# Side-chain changes in a minibinder for a bacterial HEAT repeat protein

The target was a bacterial HEAT repeat domain-containing protein.

Target sequence: MTLWLLLAACGLSPEAIVTGIGSDNPAVRQDMVTVARQVDDPEVLAALHGALADASPTIRRRAVESLSELAQPDSVEPLLPLLQDPDERVRRAAVEALGRIADPRAVEPLVTYVRDQRGGAVPLDALWALGAIGDPAALGLLAELREDPDPYVAWNACQALREIGDGEVSETPAPPAGEQAAPAEAPSDGEDVPEPADDPDEDEASEDDAPEAVVPWPGAAPAQEEEQPEKPPPKKVSWPGMGG

Starting binder sequence: PYAFTREELLMIRDYFLWMMRRLLSDDDDDDDDDDDDSASSSSSRSSRKRWRLEILEKYLRALAEAYDALQ

Folding the sequences together gives this model.
């Protein structure tokens, strides 16, 4: 019976999906929240917004993923609180959804989200989202991160800055927001920055650098051997989908 | 402004290639949440991969340009 009901719900009307999202059965809610991403209907969208408050973090995450697929600007405000969701996978899904919707209302909450991770791993997906949104309100944070001693952080911040400047390109590179805004008392600049990028794990580790056959530039050595793709060394970054 | 060394650019490239290989080799059954085994979610995972892959490819292209500029 349960399997038959779930199969009957696939491709059903918007009303059936809305009813299923409100079901007392969590398995039905989970399936209908997932199916809802295929239906562009205002009542389905509203039911998905309600599912963002579901008691199950799996259902909240799937609702976020469905809203990410639908990419509707009306989902921005309901998604913002999920940046503080107790479940990390829900938080990361919300970051991606906001980046895909690309609405400027998400910029300040995303900047806050990144700043709350200071001292831990910098969430690269949030930098990608800020670059994809393209709003200058992110320039201050990104200019700070461009100076980060971790080259992975700095590179991603640089690219996000370029995306913002590439929108309607100003004649001048965006000014460093720290110089404009100078409310300044954050001890987040230079004293923690001069961590050199000389990772101590960079010794004779030539066997750790086995890039794929995709050789993107001349001068790069071709992949010498098909050594297994090693995990990158631990860095002060977190990557989406890594469970981290 | 932060200036990247040639060695830093190669390390970032290796990391981006590693991430892209994981995204491209990923079946839809081992997302970052193992309790998601519904067949109906496969297109959603492909769309998430697309957005991440588009960003990675764009940032990797910029990396190649920066590396060439150091030559």
């Amino acid at each position: 019976m349960t399997l038959w009901l779930l199969l009957a719900a696939c491709g059903l009307s918007p009303e059936a999906i809305v009813t299923g999202i409100g079901s007392d059965n969590p398995a039905v809610r989970q399936d209908m929240v997932t199916v809802a991403r295929q239906v562009d209907d205002p009542e389905v969208l509203a039911a998905l917004h309600g599912a963002l408050a579901d008691a199950s973090p799996t259902i909240r995450r799937r609702a976020v993923e469905s809203l990410s697929e639908l990419a509707q600007p009306d989902s921005v405000e309901p998604l913002l609180p999920l940046l503080q969701d107790p479940d990390e996978r829900v938080r990361r899904a919300a970051v991606e959804a906001l980046g895909r919707i690309a609405d400027p209302r998400a910029v300040e909450p995303l900047v806050t989200y990144v700043r709350d991770q200071r001292g831990g791993a910098v969430p690269l997906d949030a930098l990608w989202a800020l670059g994809a949104i393209g709003d200058p309100a992110a320039l201050g944070l990104l200019a700070e991160l461009r100076e980060d001693p971790d080259p992975y952080v700095a590179w991603n911040a640089c690219q996000a800055l370029r995306e913002i400047g590439d929108g309607e390109v100003s004649e001048t590179p965006a000014p460093p927001a720290g110089e404009q805004a100078a409310p300044a008392e954050a001890p987040s600049d230079g004293e923690d920055v001069p961590e050199p990028a000389d990772d101590p794990d960079e010794d004779e580790a030539s066997e750790d650098d086995a890039p794929e056959a995709v050789v993107p530039w001349p001068g790069a050595a071709p992949a010498q051997e098909e050594e297994q793709p090693e995990k990158p060394p631990p860095k002060k970054v977190s990557w989406p989908g890594m469970g981290g | 402004p932060y200036a990247f060394t040639r060695e830093e650019l190669l390390m970032i490239r290796d990391y981006f290639l590693w991430m892209m290989r994981r995204l491209l080799s990923d079946d839809d059954d081992d997302d970052d949440d193992d309790d998601d085994d519904s067949a109906s979610s496969s297109s959603s995972r492909s769309s998430r991969k697309r957005w991440r892959l588009e960003i990675l490819e764009k940032y990797l292209r910029a990396l190649a340009e920066a590396y060439d500029a150091l030559q």

All structures and binding outcomes were computed from models of the complex, and none was measured.

1. The first candidate combined F4→R, M11→L and L63→I. In the starting binder, F4 lay in the N-terminal loop against target A154 and W155, M11 in helix 1 met target Y152, and L63 in helix 2 met target W155 and W217. Carrying these changes, the binder was predicted to interact far more weakly, and the starting design remained the incumbent. No reliable binding arrangement emerged. Putting a charge in place of a ring on a nonpolar patch was a plausible cause, but the changes were not separated.

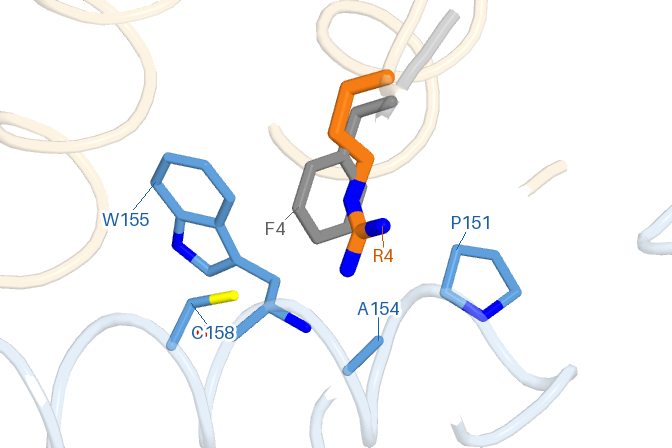
F4→R overlaid on the earlier pose near target P151, A154, W155 and C158, with the old side chain gray, the new one orange and target residues blue. In every panel, a dashed line is a polar contact in that particular model; the description keeps to bonds found in a majority of the models.

2. M20→R replaced a helix 1 methionine that had no lasting contact with the target. As a result, predicted affinity was gained, and this candidate became the incumbent. R20 formed no lasting contact either, while the binder shifted and its L10 left target W217. The contacts did not explain the gain.

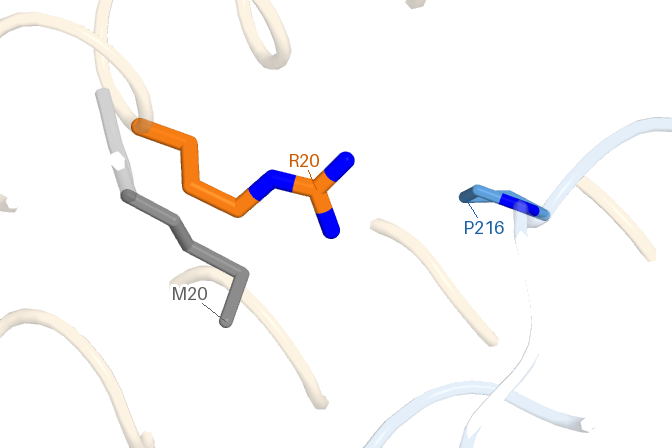
M20→R in the binder, with target P216.

3. L9→Y altered a helix 1 leucine that rested against target W155. The variant looked like a far worse binder than the incumbent in the prediction and was discarded. Y9 still reached W155, but the binder moved: its M11 gained a backbone hydrogen bond to target Y152, and its Y15 lost target P234. The larger, more rigid ring may have fitted poorly where leucine had sat.

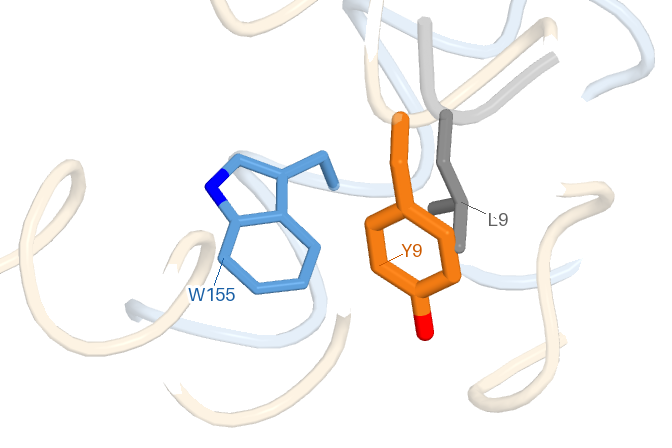
L9→Y in the binder, with target W155.

4. P1→S changed the binder's first residue, which only grazed target R146 and E147. The variant's predicted binding paralleled that of the incumbent, so it was not adopted. The pose shifted, and S1 kept a marginal contact with E147. A chain end so loosely engaged probably contributed little with either side chain.

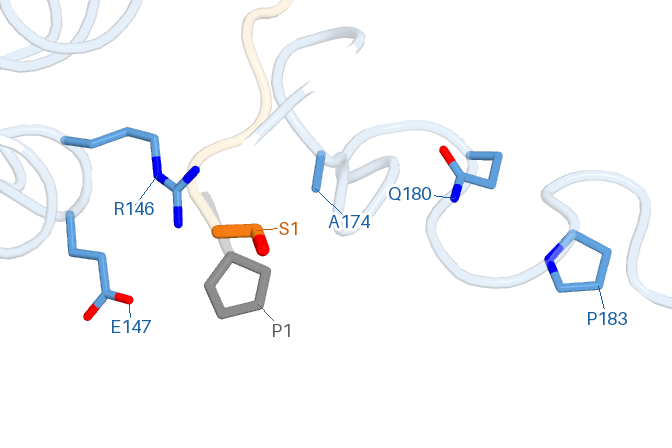
P1→S in the binder, with target R146, E147, A174, Q180 and P183.

5. E54→R reversed the charge at a helix 2 position with no persistent target contact. Introducing it produced no appreciable shift in predicted binding, and E54 was retained. R54 also found no regular partner. In the adjusted pose, binder D32 formed a salt bridge with target R61 and binder Y67 reached target P218, apparently without net benefit.

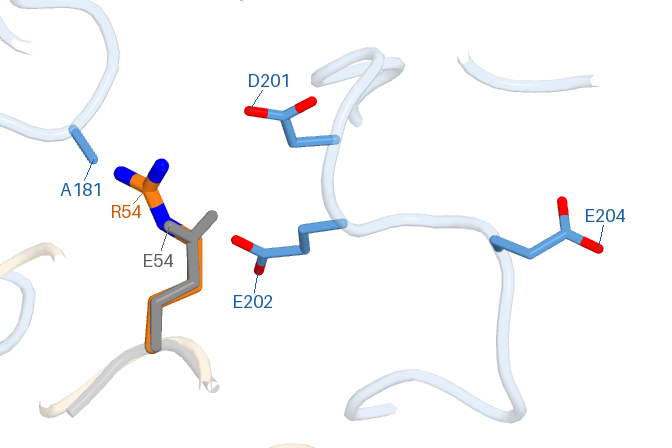
E54→R in the binder, with target A181, D201, E202 and E204.

6. L56→M replaced a helix 2 leucine lying against target W128. Introduced into the incumbent, it was a setback for predicted binding and was dropped. M56 still met W128, but the pose moved and binder D33 lost its salt bridge to target R89. Branched leucine may have fitted the tryptophan ring better than the more flexible methionine.

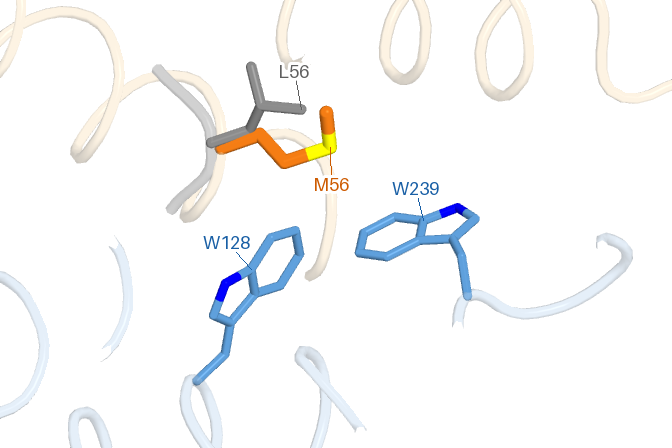
L56→M in the binder, with target W128 and W239.

7. R20→F placed an aromatic ring in helix 1, where the arginine had no regular target partner. Carrying it, the binder was predicted to interact far more weakly than the incumbent, and R20 stayed. The complex could not be modelled with confidence. Arginine, methionine and phenylalanine thus fared progressively worse here, suggesting a preference for a flexible, polar side chain, although no contact accounted for it.

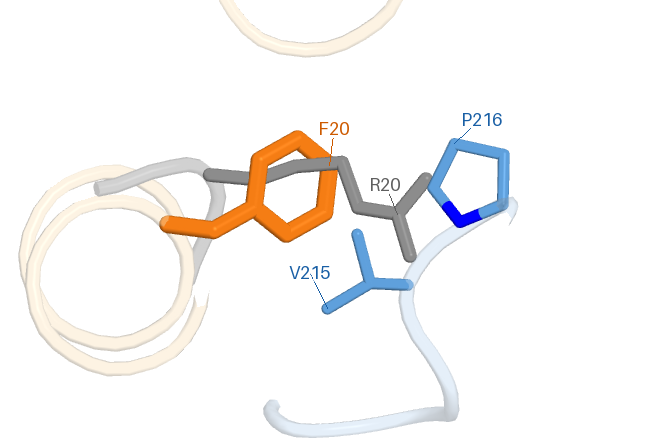
R20→F in the binder, with target V215 and P216.

8. E65→G removed a side chain in binder helix 2 that only brushed target R162. Predicted affinity was essentially neither gained nor lost, and the incumbent stood. G65 had no lasting contact. As the pose shifted, binder L10 regained target W217 and binder Y67 reached target P218. However, binder D33 lost target R89, and binder D30 approached the like charge of the target's own E65. These effects may have offset one another.

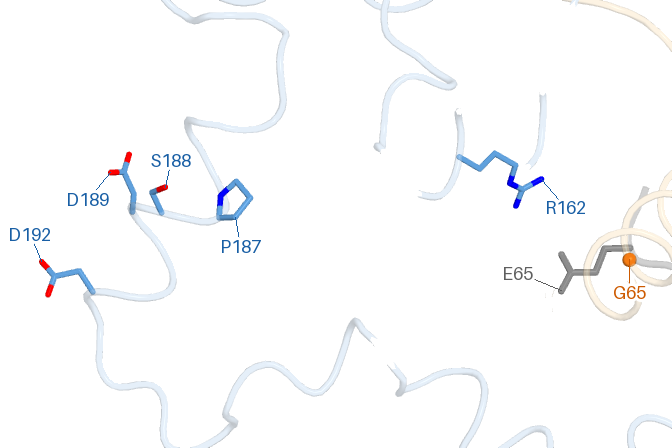
E65→G in the binder, with target R162, P187, S188, D189 and D192.

9. This candidate combined L60→H, Y67→D and A69→E in helix 2. Of the original residues, only Y67 consistently touched the target, at W217. The variant looked like a worse binder in the prediction and was not kept. It adopted a different pose, with H60 against target Y152 and W155 and hydrogen-bonded to Y152, while D67 and E69 had no stable partners. Losing the aromatic contact with W217 may have outweighed the new contacts, but no change was isolated.

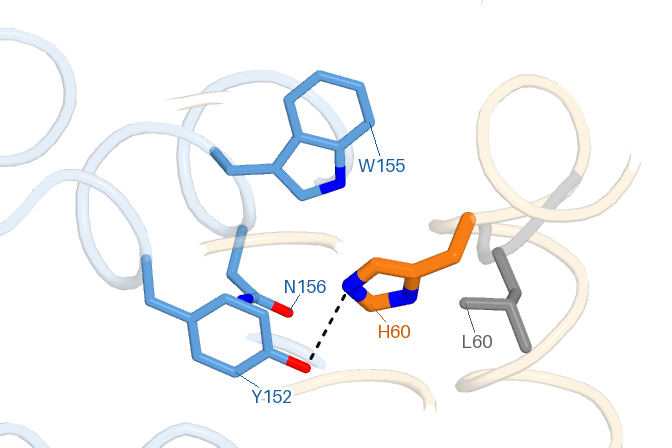
L60→H with target Y152, W155 and N156, the earlier binder overlaid on the new pose.

10. A66→P changed a helix 2 alanine that sat against target W155. The variant's predicted binding underperformed the incumbent's by a wide margin, and it was rejected. P66 did not hold that contact, and binder L9, D33 and Y59 lost target W155, R89 and N156, respectively. New contacts from binder F4, M19 and L56 to target C158, M242 and W239 did not compensate. Proline lacks the backbone hydrogen needed within a helix and probably distorted this segment.

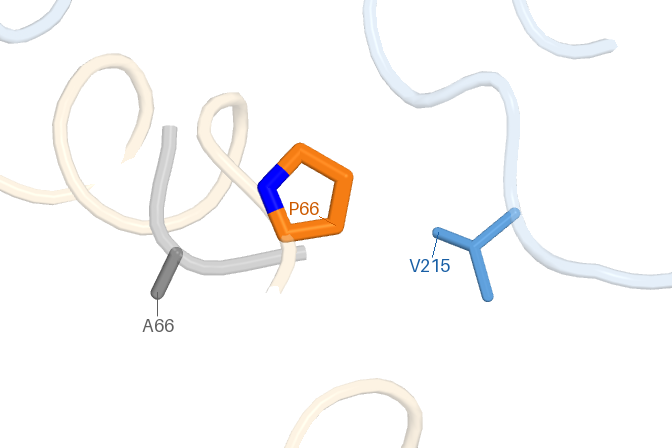
A66→P with target V215, the earlier binder overlaid on the new pose.

11. D31→A removed a charge from the acidic loop between the binder's helices, where D31 had fleeting contact with target R61. Introducing it left predicted binding about the same, and it was not carried forward. The pose shifted and A31 had no consistent partner, suggesting that this aspartate added little.

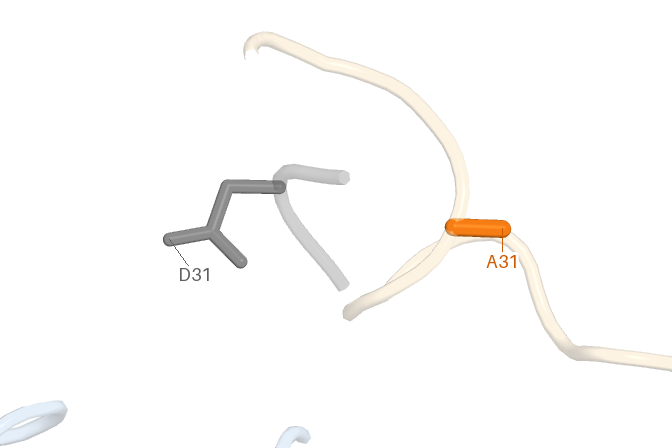
D31→A, with the earlier binder overlaid on the new pose and no target residue near enough to draw.

12. D14→S replaced a helix 1 aspartate that formed a salt bridge with target K231. Introduced into the incumbent, it was a setback for predicted binding, so D14 stayed. S14 made no lasting contact, and binder D33 lost target R89. Binder Y2 gained target R146, and binder M11 formed a backbone hydrogen bond to target Y152. The decline probably reflected the inability of neutral serine to pair with the lysine's charge.

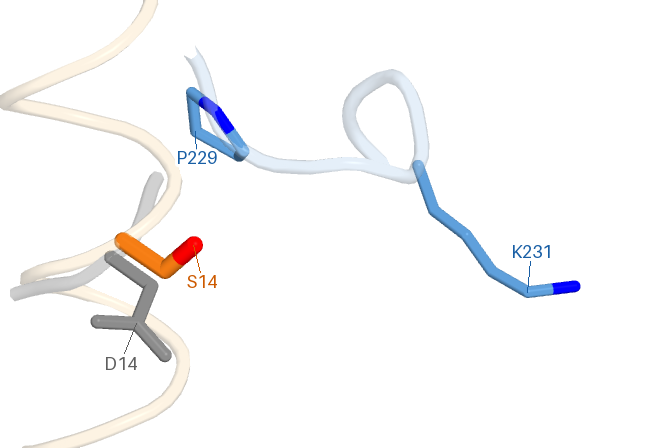
D14→S in the binder, with target P229 and K231.

13. I12→V shortened a helix 1 side chain nestled against target P151, Y152 and W155. Carrying it, the binder formed a predicted interaction that roughly matched the incumbent's, and I12 was retained. V12 kept the same partners despite a shift in pose. The smaller branched side chain appeared sufficient to cover this nonpolar patch.

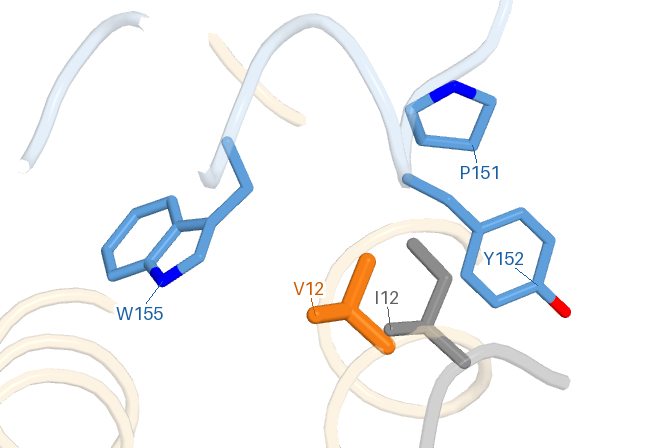
I12→V in the binder, with target P151, Y152 and W155.

14. This candidate combined P1→S, Y2→R and L63→I. In the N-terminal loop, P1 skimmed target R146 and E147 and Y2 lay against target A154, while L63 in helix 2 met target W155 and W217. As a result of the changes, predicted affinity was gained, and the candidate became the incumbent. S1 and I63 kept their predecessors' partners, and R2 lay against both R146 and A154. In the shifted pose, binder F4 gained target C158, and binder D33 moved its salt bridge from target R89 to R62. Closer packing of the N-terminal loop may have helped. P1→S had been neutral alone, but neither other change could be credited individually. The result also suggested that L63→I was not the main problem in candidate 1.

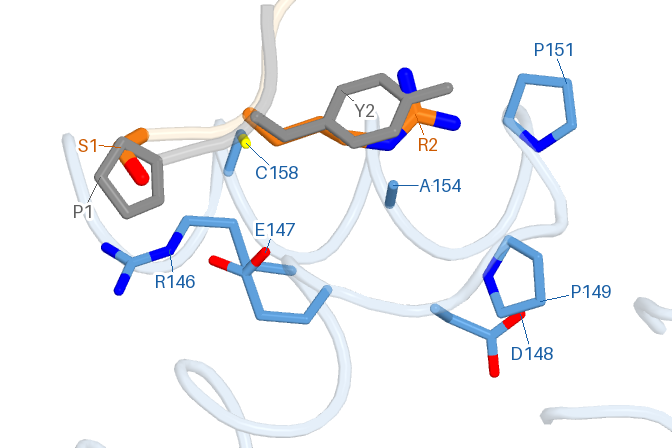
Y2→R and P1→S in the binder, with target R146, E147, D148, P149, P151, A154 and C158.

15. R52→H replaced a helix 2 arginine that lay against target E96 and formed a salt bridge with it. The variant looked like a far worse binder in the prediction and was discarded. H52 instead met target W128 and W239, and binder R48 lost its packing with target E65. Histidine, shorter and mostly uncharged, probably could not sustain the pairing with this acidic part of the target.

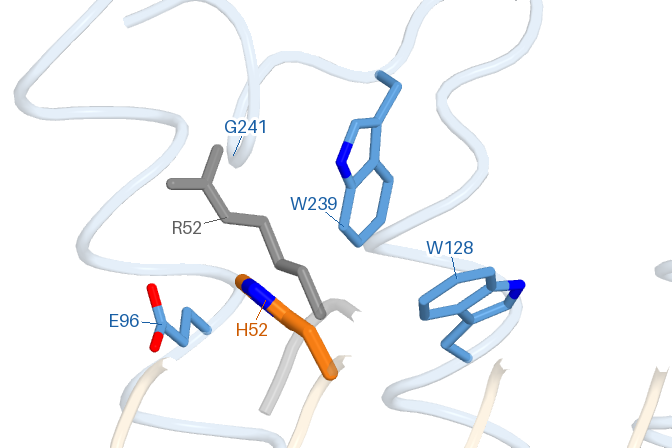
R52→H in the binder, with target E96, W128, W239 and G241.

16. E8→I, D33→E and E65→D were made together in the binder. E8 in helix 1 had rested on target P151, loop residue D33 had formed a salt bridge with target R62, and E65 in helix 2 had grazed target R162. The variant's predicted binding fell far short of the incumbent's, and it was dropped. I8 met target W239 instead, while E33 and D65 had no stable partners. Binder W51 gained target A129, but binder F4, W18 and R22 lost target C158, M242 and G241, respectively. These losses suggested a disturbed fit around helix 1, which could not be assigned to a single change.

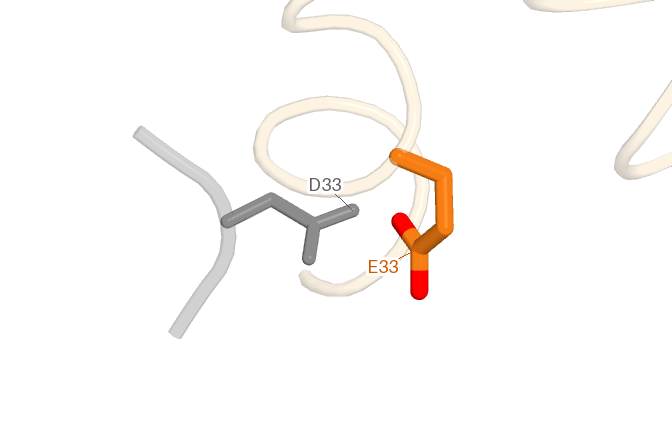
D33→E, with the earlier binder overlaid on the new pose and no target residue near enough to draw.

17. R22→Q changed a helix 1 arginine that hydrogen-bonded to the backbone of target G241. Introducing it gave no appreciable shift in predicted binding, and the incumbent was kept. Q22 had no lasting contact, and binder D33 lost its salt bridge to target R62 as the pose moved. Both polar interactions therefore appeared dispensable.

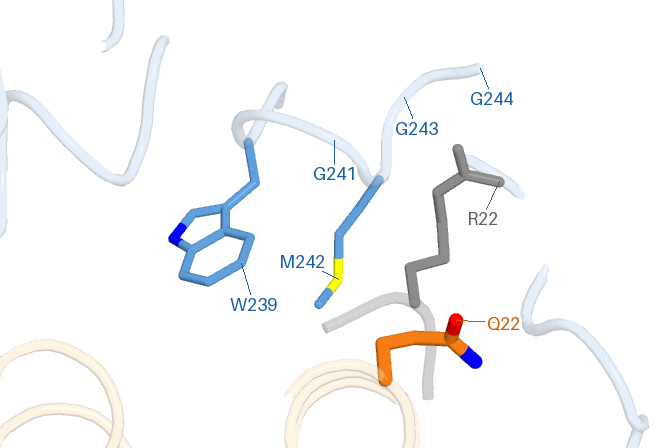
R22→Q in the binder, with target W239, G241, M242, G243 and G244.

The best design overall was candidate 14, which differed from the start by P1→S, Y2→R, M20→R and L63→I. It was predicted to bind far better than the starting binder, and its interface was modelled with confidence.

Final binder sequence: SRAFTREELLMIRDYFLWMRRRLLSDDDDDDDDDDDDSASSSSSRSSRKRWRLEILEKYLRAIAEAYDALQ

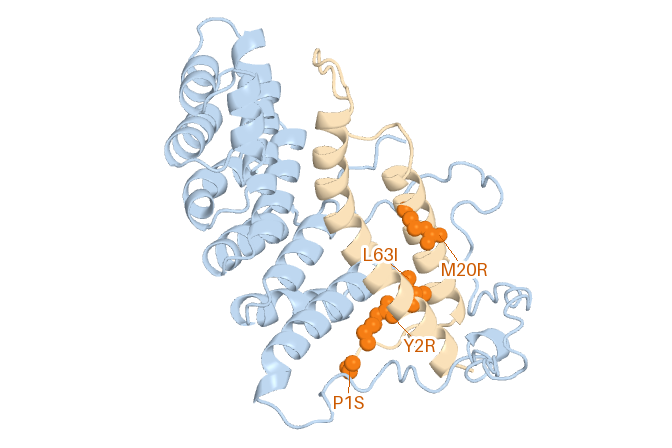
The final complex, with the target pale blue, the binder pale orange and the side chains that differ from the start as orange spheres.

The predictions favored a binder that covered the target's aromatic residues with well-fitting nonpolar side chains. Target W155 was central, contacted by binder F4, L9, I12, F16, A62, I63 and A66. Binder M11, I12 and Y15 covered target Y152, binder I55, L56 and Y59 met target W128, and binder L10, I63 and Y67 lay against target W217. Shape appeared to matter, since leucine was preferred to tyrosine at binder position 9 and to methionine at 56, whereas position 12 accepted isoleucine or valine.

Among charged binder residues, the predictions favored arginine at 52, facing target E96, and aspartate at 14, which had paired with target K231 when tested. They also favored arginine at 20, despite its lack of a regular partner. Arginine at 2 was supported only in combination, and binder positions 1, 22, 31, 54 and 65 tolerated the single changes tried. The predictions argued against proline at binder position 66 and aromatic bulk at 9 or 20, and, less certainly, against replacing the rings of F4 or Y67 with charged side chains.